User: How does this minibinder sit on its target, a Bacteroidota thioredoxin?

Target: MKIITAYLLMLPALILSAGCNETSGKTKEKKSIVMELTKEEFIKRVYDYEKNPNDWKYAGDKPAIVDFHATWCAPCKMLAPTLEEVAQEFSDQIHVYKVDVDKQPELAAIFGVRSVPTLLWIPMEGKPSISQGALPKSQLESLVKSTLLKEE

Starting binder: GEEDMEERAKRIFEEIMRELEKKVKKNSSPREVIAAFERLYEQVIKENPDFNDEELHYFYRLFMREFAKFLAEFREEASQ

A model of the two together, with the target as the first chain:
Amino acid sequence: MKIITAYLLMLPALILSAGCNETSGKTKEKKSIVMELTKEEFIKRVYDYEKNPNDWKYAGDKPAIVDFHATWCAPCKMLAPTLEEVAQEFSDQIHVYKVDVDKQPELAAIFGVRSVPTLLWIPMEGKPSISQGALPKSQLESLVKSTLLKEE
Amino acid sequence: GEEDMEERAKRIFEEIMRELEKKVKKNSSPREVIAAFERLYEQVIKENPDFNDEELHYFYRLFMREFAKFLAEFREEASQ
């Protein structure tokens, strides 16, 4: 068998390389806690799909959200400030990352991300789940609690 | 021209897939094919700066369907 279905099934988790290139010219704004990931940072922080192509093995120490987005995507731009608020609200309990699908086409392809925004919901245990489309804040908060924090 | 957004995205997609077929040899490794997909995607973005957001979205859906299908069909390494 030449096909690795694990690439697409579950891929199923930054540091912003909080290097000097904190993305994005935020010289006057408070620091964003939603971290943009490259392939290398995704492998390190979320899931090394090259080493574990057949089995989801989350690398992170907290549940996570990964936002697959693009600069040409108006719903993504509308979601971004809402997702930032959620990330700040749950900052001690979850990680929130983002992946630019134009800059990281391989990551998007591995997760079968055919539209944006697409959110990957990563619990500490079990396989991640996927939702498509921008969601209002109350719905994001509900999903964090029910799927990532496992609150009743 | 007079082609709509979907027709333009499809035409550009079909051009890119023909380029991919020319660049990919029967002995190409999966890693080489992935790199070719990524280079062609970057090329499309750079060569079509007049794409509006909906045209990019249509192109992205077509392109990503094929890229994801390729990865699903390919083992991470060459099979014996």

Model: Binder helices 2 and 3 form the interface. Ile34, Glu38 and Tyr41 meet target Asp102, Pro105 and Glu106, while helix 3 runs from target Trp72 across Ala109. All structures and binding effects here are computed, not measured.

User: Binder Ala68 rests on target Ala109, Ala72 grazes target Ile3, and Glu77 has no steady partner. Is the Ala68→Val/Ala72→Glu/Glu77→Lys variant worse at binding?

Model: Yes, it is predicted to be far worse. No reliable pose emerges, so contacts cannot identify a culprit.

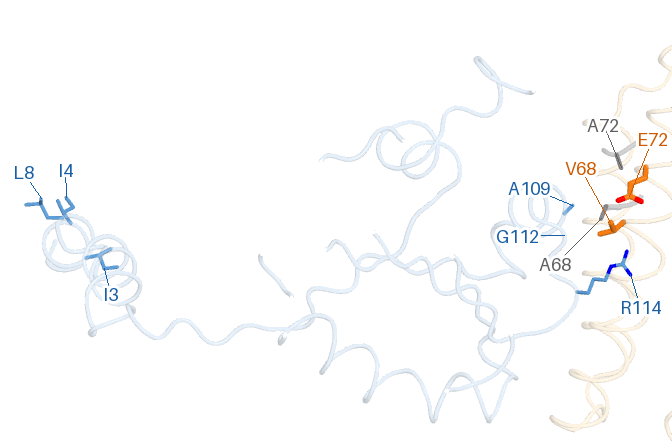
Ala68→Val and Ala72→Glu near target Ile3 and Ala109, with old side chains gray, new ones orange and target residues blue. Dashes in these pictures mark polar contacts in a single prediction; the discussion ignores those that don't recur across predictions.

User: Ile34 lies against target Glu106. How does Ile34→Ala affect the favourability of binding?

Model: It drops sharply in the prediction, leaving no dependable pose. Isoleucine's bulk probably anchors helix 2.

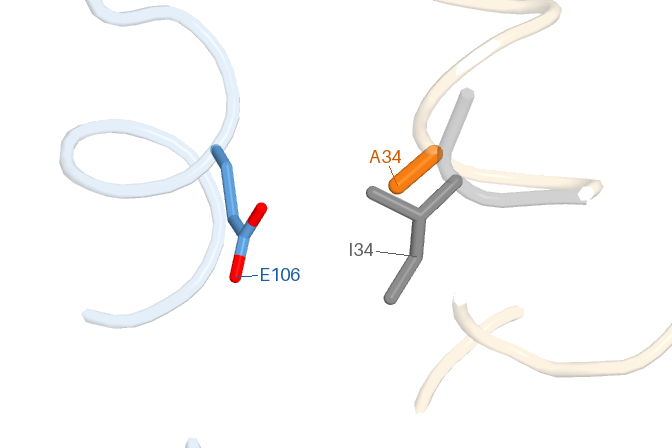
Ile34→Ala, overlaid on the earlier pose, beside target Glu106.

User: Glu42 makes no lasting contact. Does Glu42→Lys make the association less stable?

Model: No, predicted stability rises greatly, and this becomes the parent sequence. Lys42 only brushes target Asp102 and Lys103, so the benefit may come from reversing a negative charge near that aspartate.

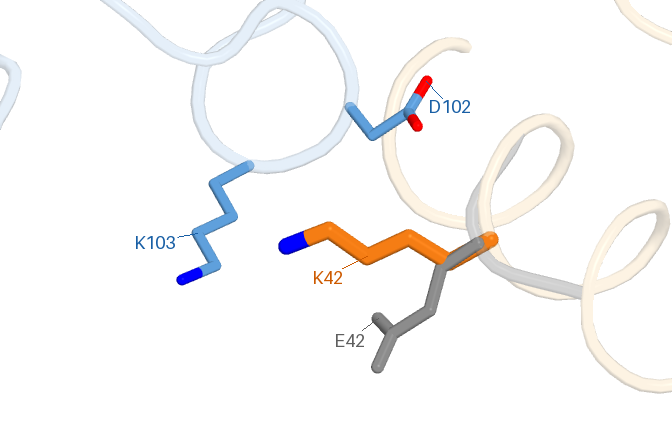
Glu42→Lys beside target Asp102 and Lys103.

User: Ala35 has no steady partner, and Arg75 skims target Pro53, Asn54 and Ile110. Glu38 touches target Pro105 and hydrogen-bonds to Glu106's backbone, near its negative charge. True or false: Ala35→Lys/Glu38→Ala/Arg75→Ile would favor binding.

Model: True, as modelled, and all three carry forward. The pose shifts: Lys35 forms a salt bridge with target Glu50 despite nearby Lys39, Ala38 fits against Pro105 and Glu106, and Ile75 makes no steady contact. Better charge matching plausibly helps, though no replacement is isolated.

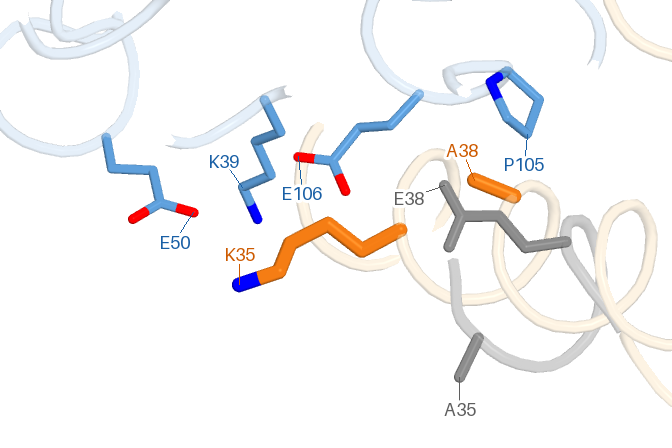
Glu38→Ala and Ala35→Lys among target Glu50, Pro105 and Glu106.

User: Ile34 now also touches target Ile110, and Phe67 grazes Ala109. Tyr60 lies against target Trp72, Val101 and Arg114, hydrogen-bonding to Val113's backbone. Is Ile34→Val/Tyr60→Phe/Phe67→Tyr stronger or weaker than the parent sequence?

Model: Much weaker, by prediction. Tyr67 rests on Ala109, but Val34 loses Ile110, and Phe60, lacking a hydroxyl, loses the hydrogen bond. Either loss could matter.

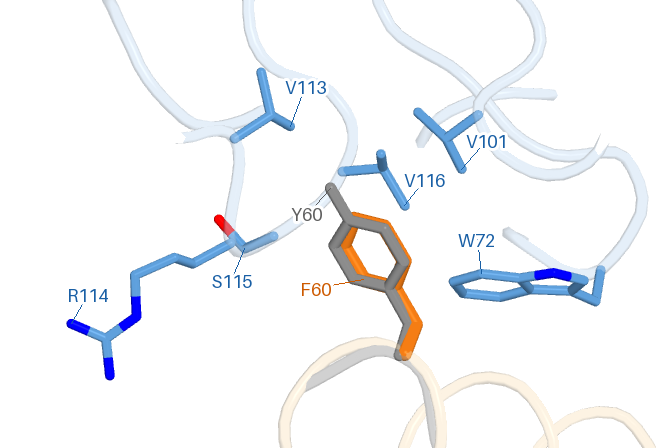
Tyr60→Phe near target Trp72 and Val113, with the old binder overlaid on the new pose.

User: Tyr41 hydrogen-bonds to target Asp102 and packs against it and Pro105. Arg65 touches target Arg114, and Phe67 still grazes Ala109. Real talk, is Tyr41→His/Arg65→Tyr/Phe67→Leu bad news?

Model: Yes, predicted binding suffers badly. His41 keeps the hydrogen bond but loses packing against Asp102, Tyr65 leaves Arg114, and Leu67 still only skims Ala109. These small differences don't clearly explain the drop.

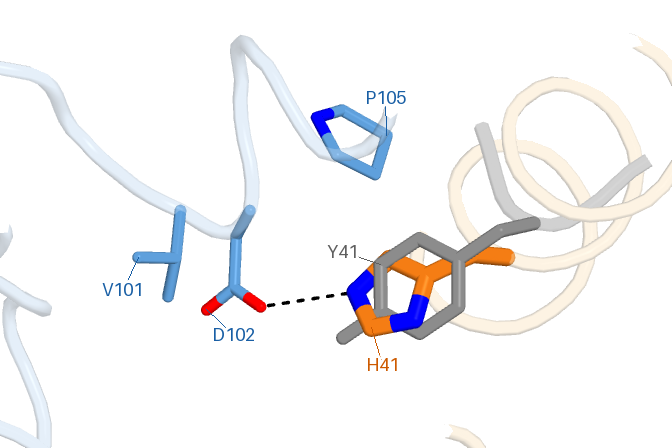
Tyr41→His beside target Asp102 and Pro105.

User: Leu56 touches target Trp72, while Ala68 now lacks a steady partner. Does Leu56→Lys/Ala68→Leu bind worse?

Model: No, it is predicted to bind better and becomes the parent sequence. Lys56 keeps Trp72, and Leu68 reaches target Gly112 and Arg114. Binder Ile34 and Met64 gain contact with target Ala109, and binder Arg65 leaves Arg114. Fuller packing and less repulsion may both contribute.

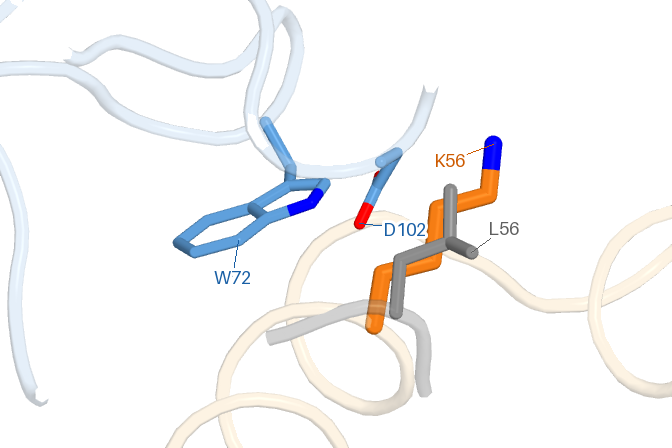
Leu56→Lys near target Trp72 and Asp102.

User: Asn27 and Ile45 have no steady partners, while Ile34 spans target Glu106, Ala109 and Ile110. How does Asn27→Ala/Ile34→Ala/Ile45→Leu affect favourability?

Model: It goes down in the model. Ala27 stays free and Leu45 reaches target Asp102, but Ala34 only brushes Ala109 and Ile110. It is the likely cause, given its earlier effect alone.

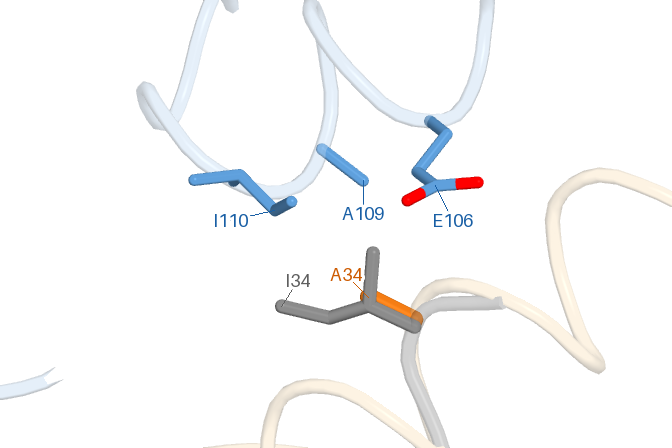
Ile34→Ala facing target Glu106, Ala109 and Ile110.

User: Ile34 covers that same patch, Lys42 touches target Pro105, and Asp53 touches target Trp72. Does Ile34→Glu/Lys42→His/Asp53→Thr destabilize the association?

Model: Yes, greatly, in the prediction. The pose moves, Glu34 loses Glu106, His42 makes only glancing contacts, and Thr53 keeps Trp72. Putting an acid on a nonpolar patch and giving up lysine's charge could both hurt.

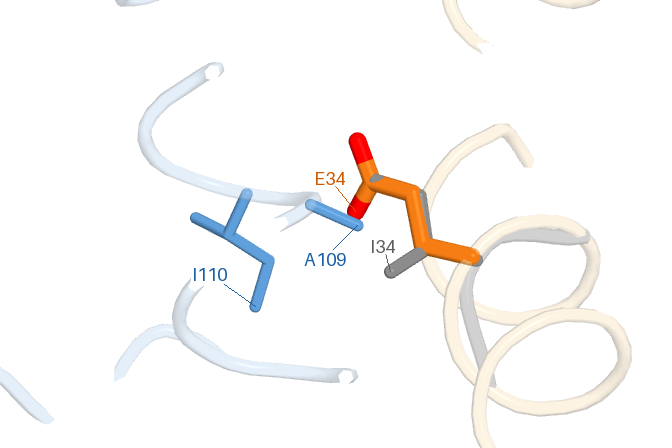
Ile34→Glu near target Ala109 and Ile110, with the old binder overlaid on the new pose.

User: Lys26 has no steady partner, and Arg31 grazes target Tyr49 and Pro53. True or false: Lys26→Gly/Arg31→Val would favor binding.

Model: False; predicted binding is about the same, and the parent sequence stays. Gly26 remains free and Val31 settles against Tyr49, perhaps offset by binder Tyr41 losing packing against target Asp102.

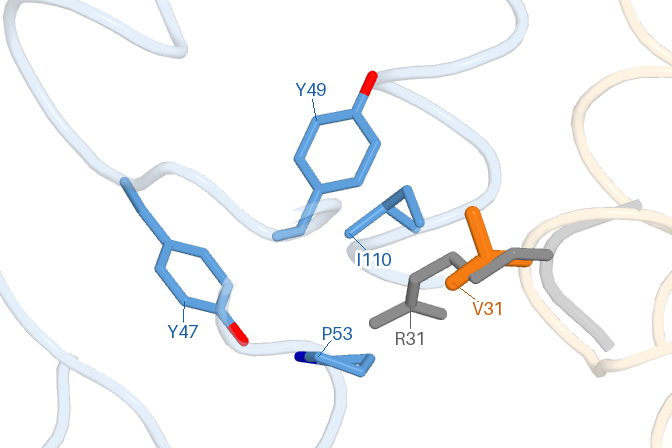
Arg31→Val near target Tyr49 and Pro53.

User: Lys23 holds no contact, Ala38 touches target Pro105 and Glu106, and Leu68 touches target Gly112 and Arg114. Is Lys23→Glu/Ala38→Ser/Leu68→Glu stronger or weaker?

Model: Weaker, as computed. Glu23 stays free, Ser38 hydrogen-bonds to Glu106's backbone, and Glu68 forms a salt bridge with Arg114 but loses Gly112. These polar bonds may not repay the cost of shedding water.

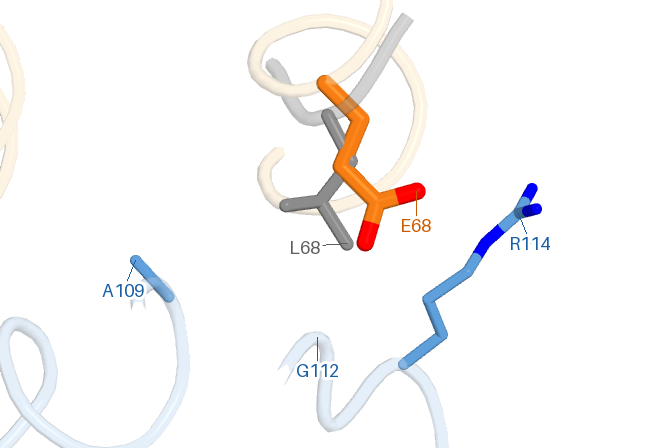
Leu68→Glu near target Gly112 and Arg114.

User: Neither Glu2 nor Glu14 holds on to the target. Is Glu2→Arg/Glu14→Gly bad news?

Model: No, the prediction is neutral, and neither is kept. Both positions remain off the interface, which probably explains it.

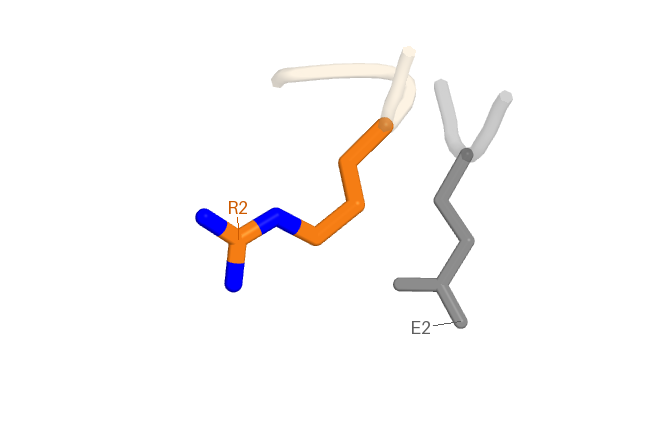
Glu2→Arg, with no target residue close enough to draw.

User: Pro49 and Arg65 lack steady partners, and Leu68 lies against target Gly112 and Arg114. Does Pro49→Glu/Arg65→Glu/Leu68→Lys bind worse?

Model: Yes, it is predicted to. Glu49 stays free and Glu65 forms a salt bridge with Arg114, but Lys68 brings a like charge there and loses Gly112. Binder Ile34 and Met64 also leave target Ala109, suggesting looser packing.

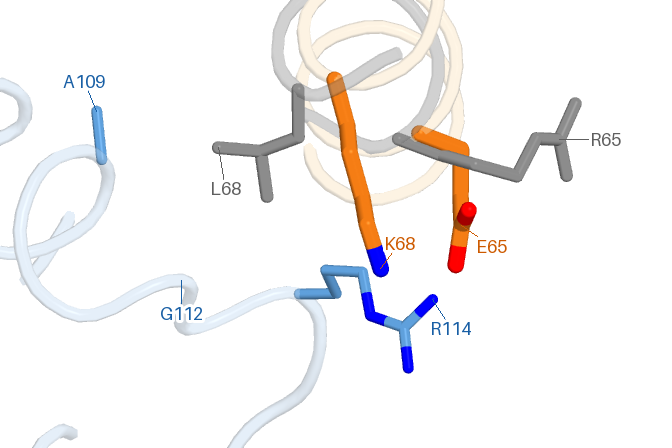
Leu68→Lys and Arg65→Glu around target Arg114.

User: Ala38 sits against target Pro105 and Glu106. What does Ala38→Leu do to favourability?

Model: It falls steeply in the model. Leu38 keeps both partners, but the pose shifts, binder Ile34 loses target Ile110, and binder Lys35 loses its salt bridge. Leucine seems too bulky here.

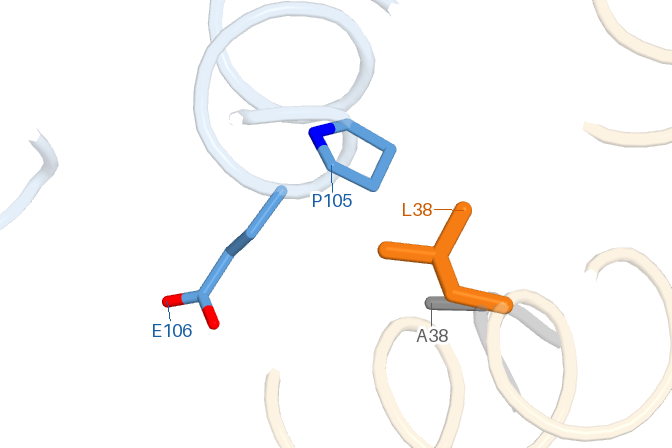
Ala38→Leu at target Pro105 and Glu106, with the old binder overlaid on the new pose.

User: Arg31 skims target Tyr49 and Pro53, Ile45 has no steady partner, and His57 touches target Trp72. Does Arg31→Val/Ile45→Leu/His57→Glu make the association less stable?

Model: No, it is predicted to be more stable, giving a new parent sequence. Val31 meets Tyr49, Leu45 meets target Asp102, and Glu57 keeps Trp72. A pose shift brings binder Leu68 and Leu71 onto target Leu8. Broader packing may explain the gain, but Val31 and Leu45 also appeared in variants that didn't improve, so credit stays with the combination.

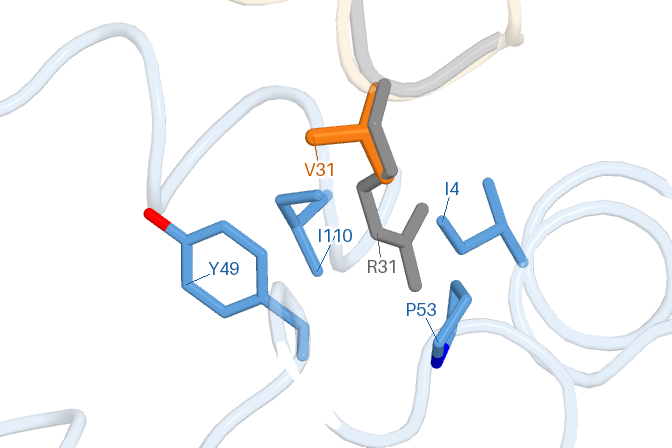
Arg31→Val near target Tyr49 and Pro53, with the old binder overlaid on the new pose.

User: Ala38 still touches target Pro105 and Glu106, and Leu68 touches target Leu8, Gly112 and Arg114. True or false: Ala38→Val/Leu68→Met would favor binding.

Model: False; it is expected to disfavor binding. Val38 keeps its partners, Met68 trades Leu8 for Ala109, and binder Tyr41 loses its hydrogen bond to target Asp102. Crowding at 38 may again contribute.

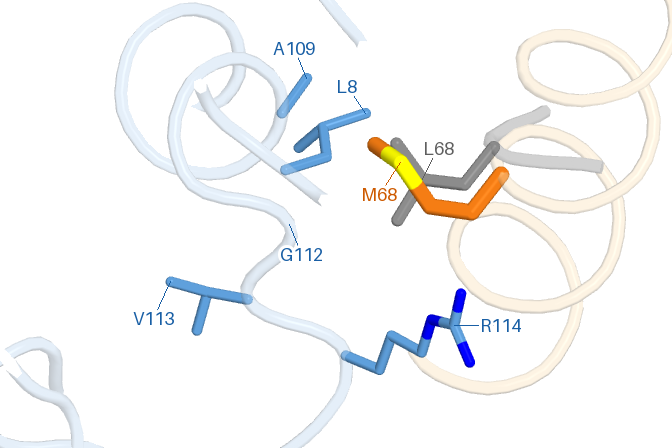
Leu68→Met among target Leu8, Ala109 and Arg114.

User: Which design is best overall, and what does this target want?

Model: The parent sequence from Arg31→Val/Ile45→Leu/His57→Glu is best, predicted to bind far better than the start.

Final binder: GEEDMEERAKRIFEEIMRELEKKVKKNSSPVEVIKAFARLYKQVLKENPDFNDEEKEYFYRLFMREFLKFLAEFIEEASQ

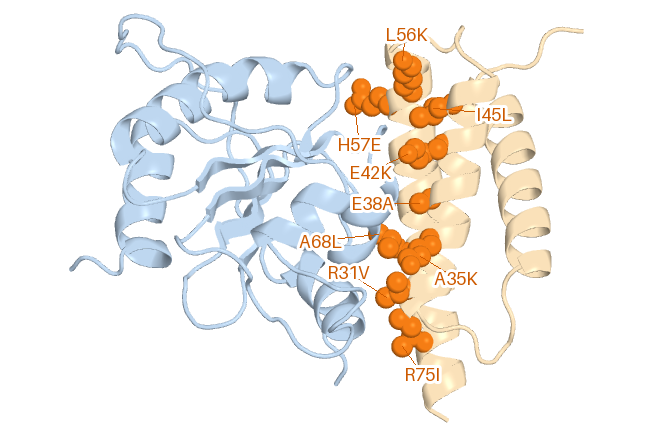
The final complex, target pale blue and binder pale orange, with changed side chains as orange spheres.

The predictions favor a binder with bulky, nonpolar Ile34 over target Ala109 and Ile110, small Ala38 against target Pro105 and Glu106, and Lys42 in place of an acid near target Asp102. Single replacements support these choices.

Combined replacements suggest keeping binder Lys35 beside target Glu50, Leu68 against target Leu8 and Gly112, and tyrosines at 41 and 60 that both pack and hydrogen-bond, to target Asp102 and Val113 respectively. Binder positions 53, 56 and 57 cover target Trp72 and tolerate charged side chains.

The predictions disfavor shrinking or charging binder position 34, enlarging 38, or putting either charge at 68, even for a salt bridge.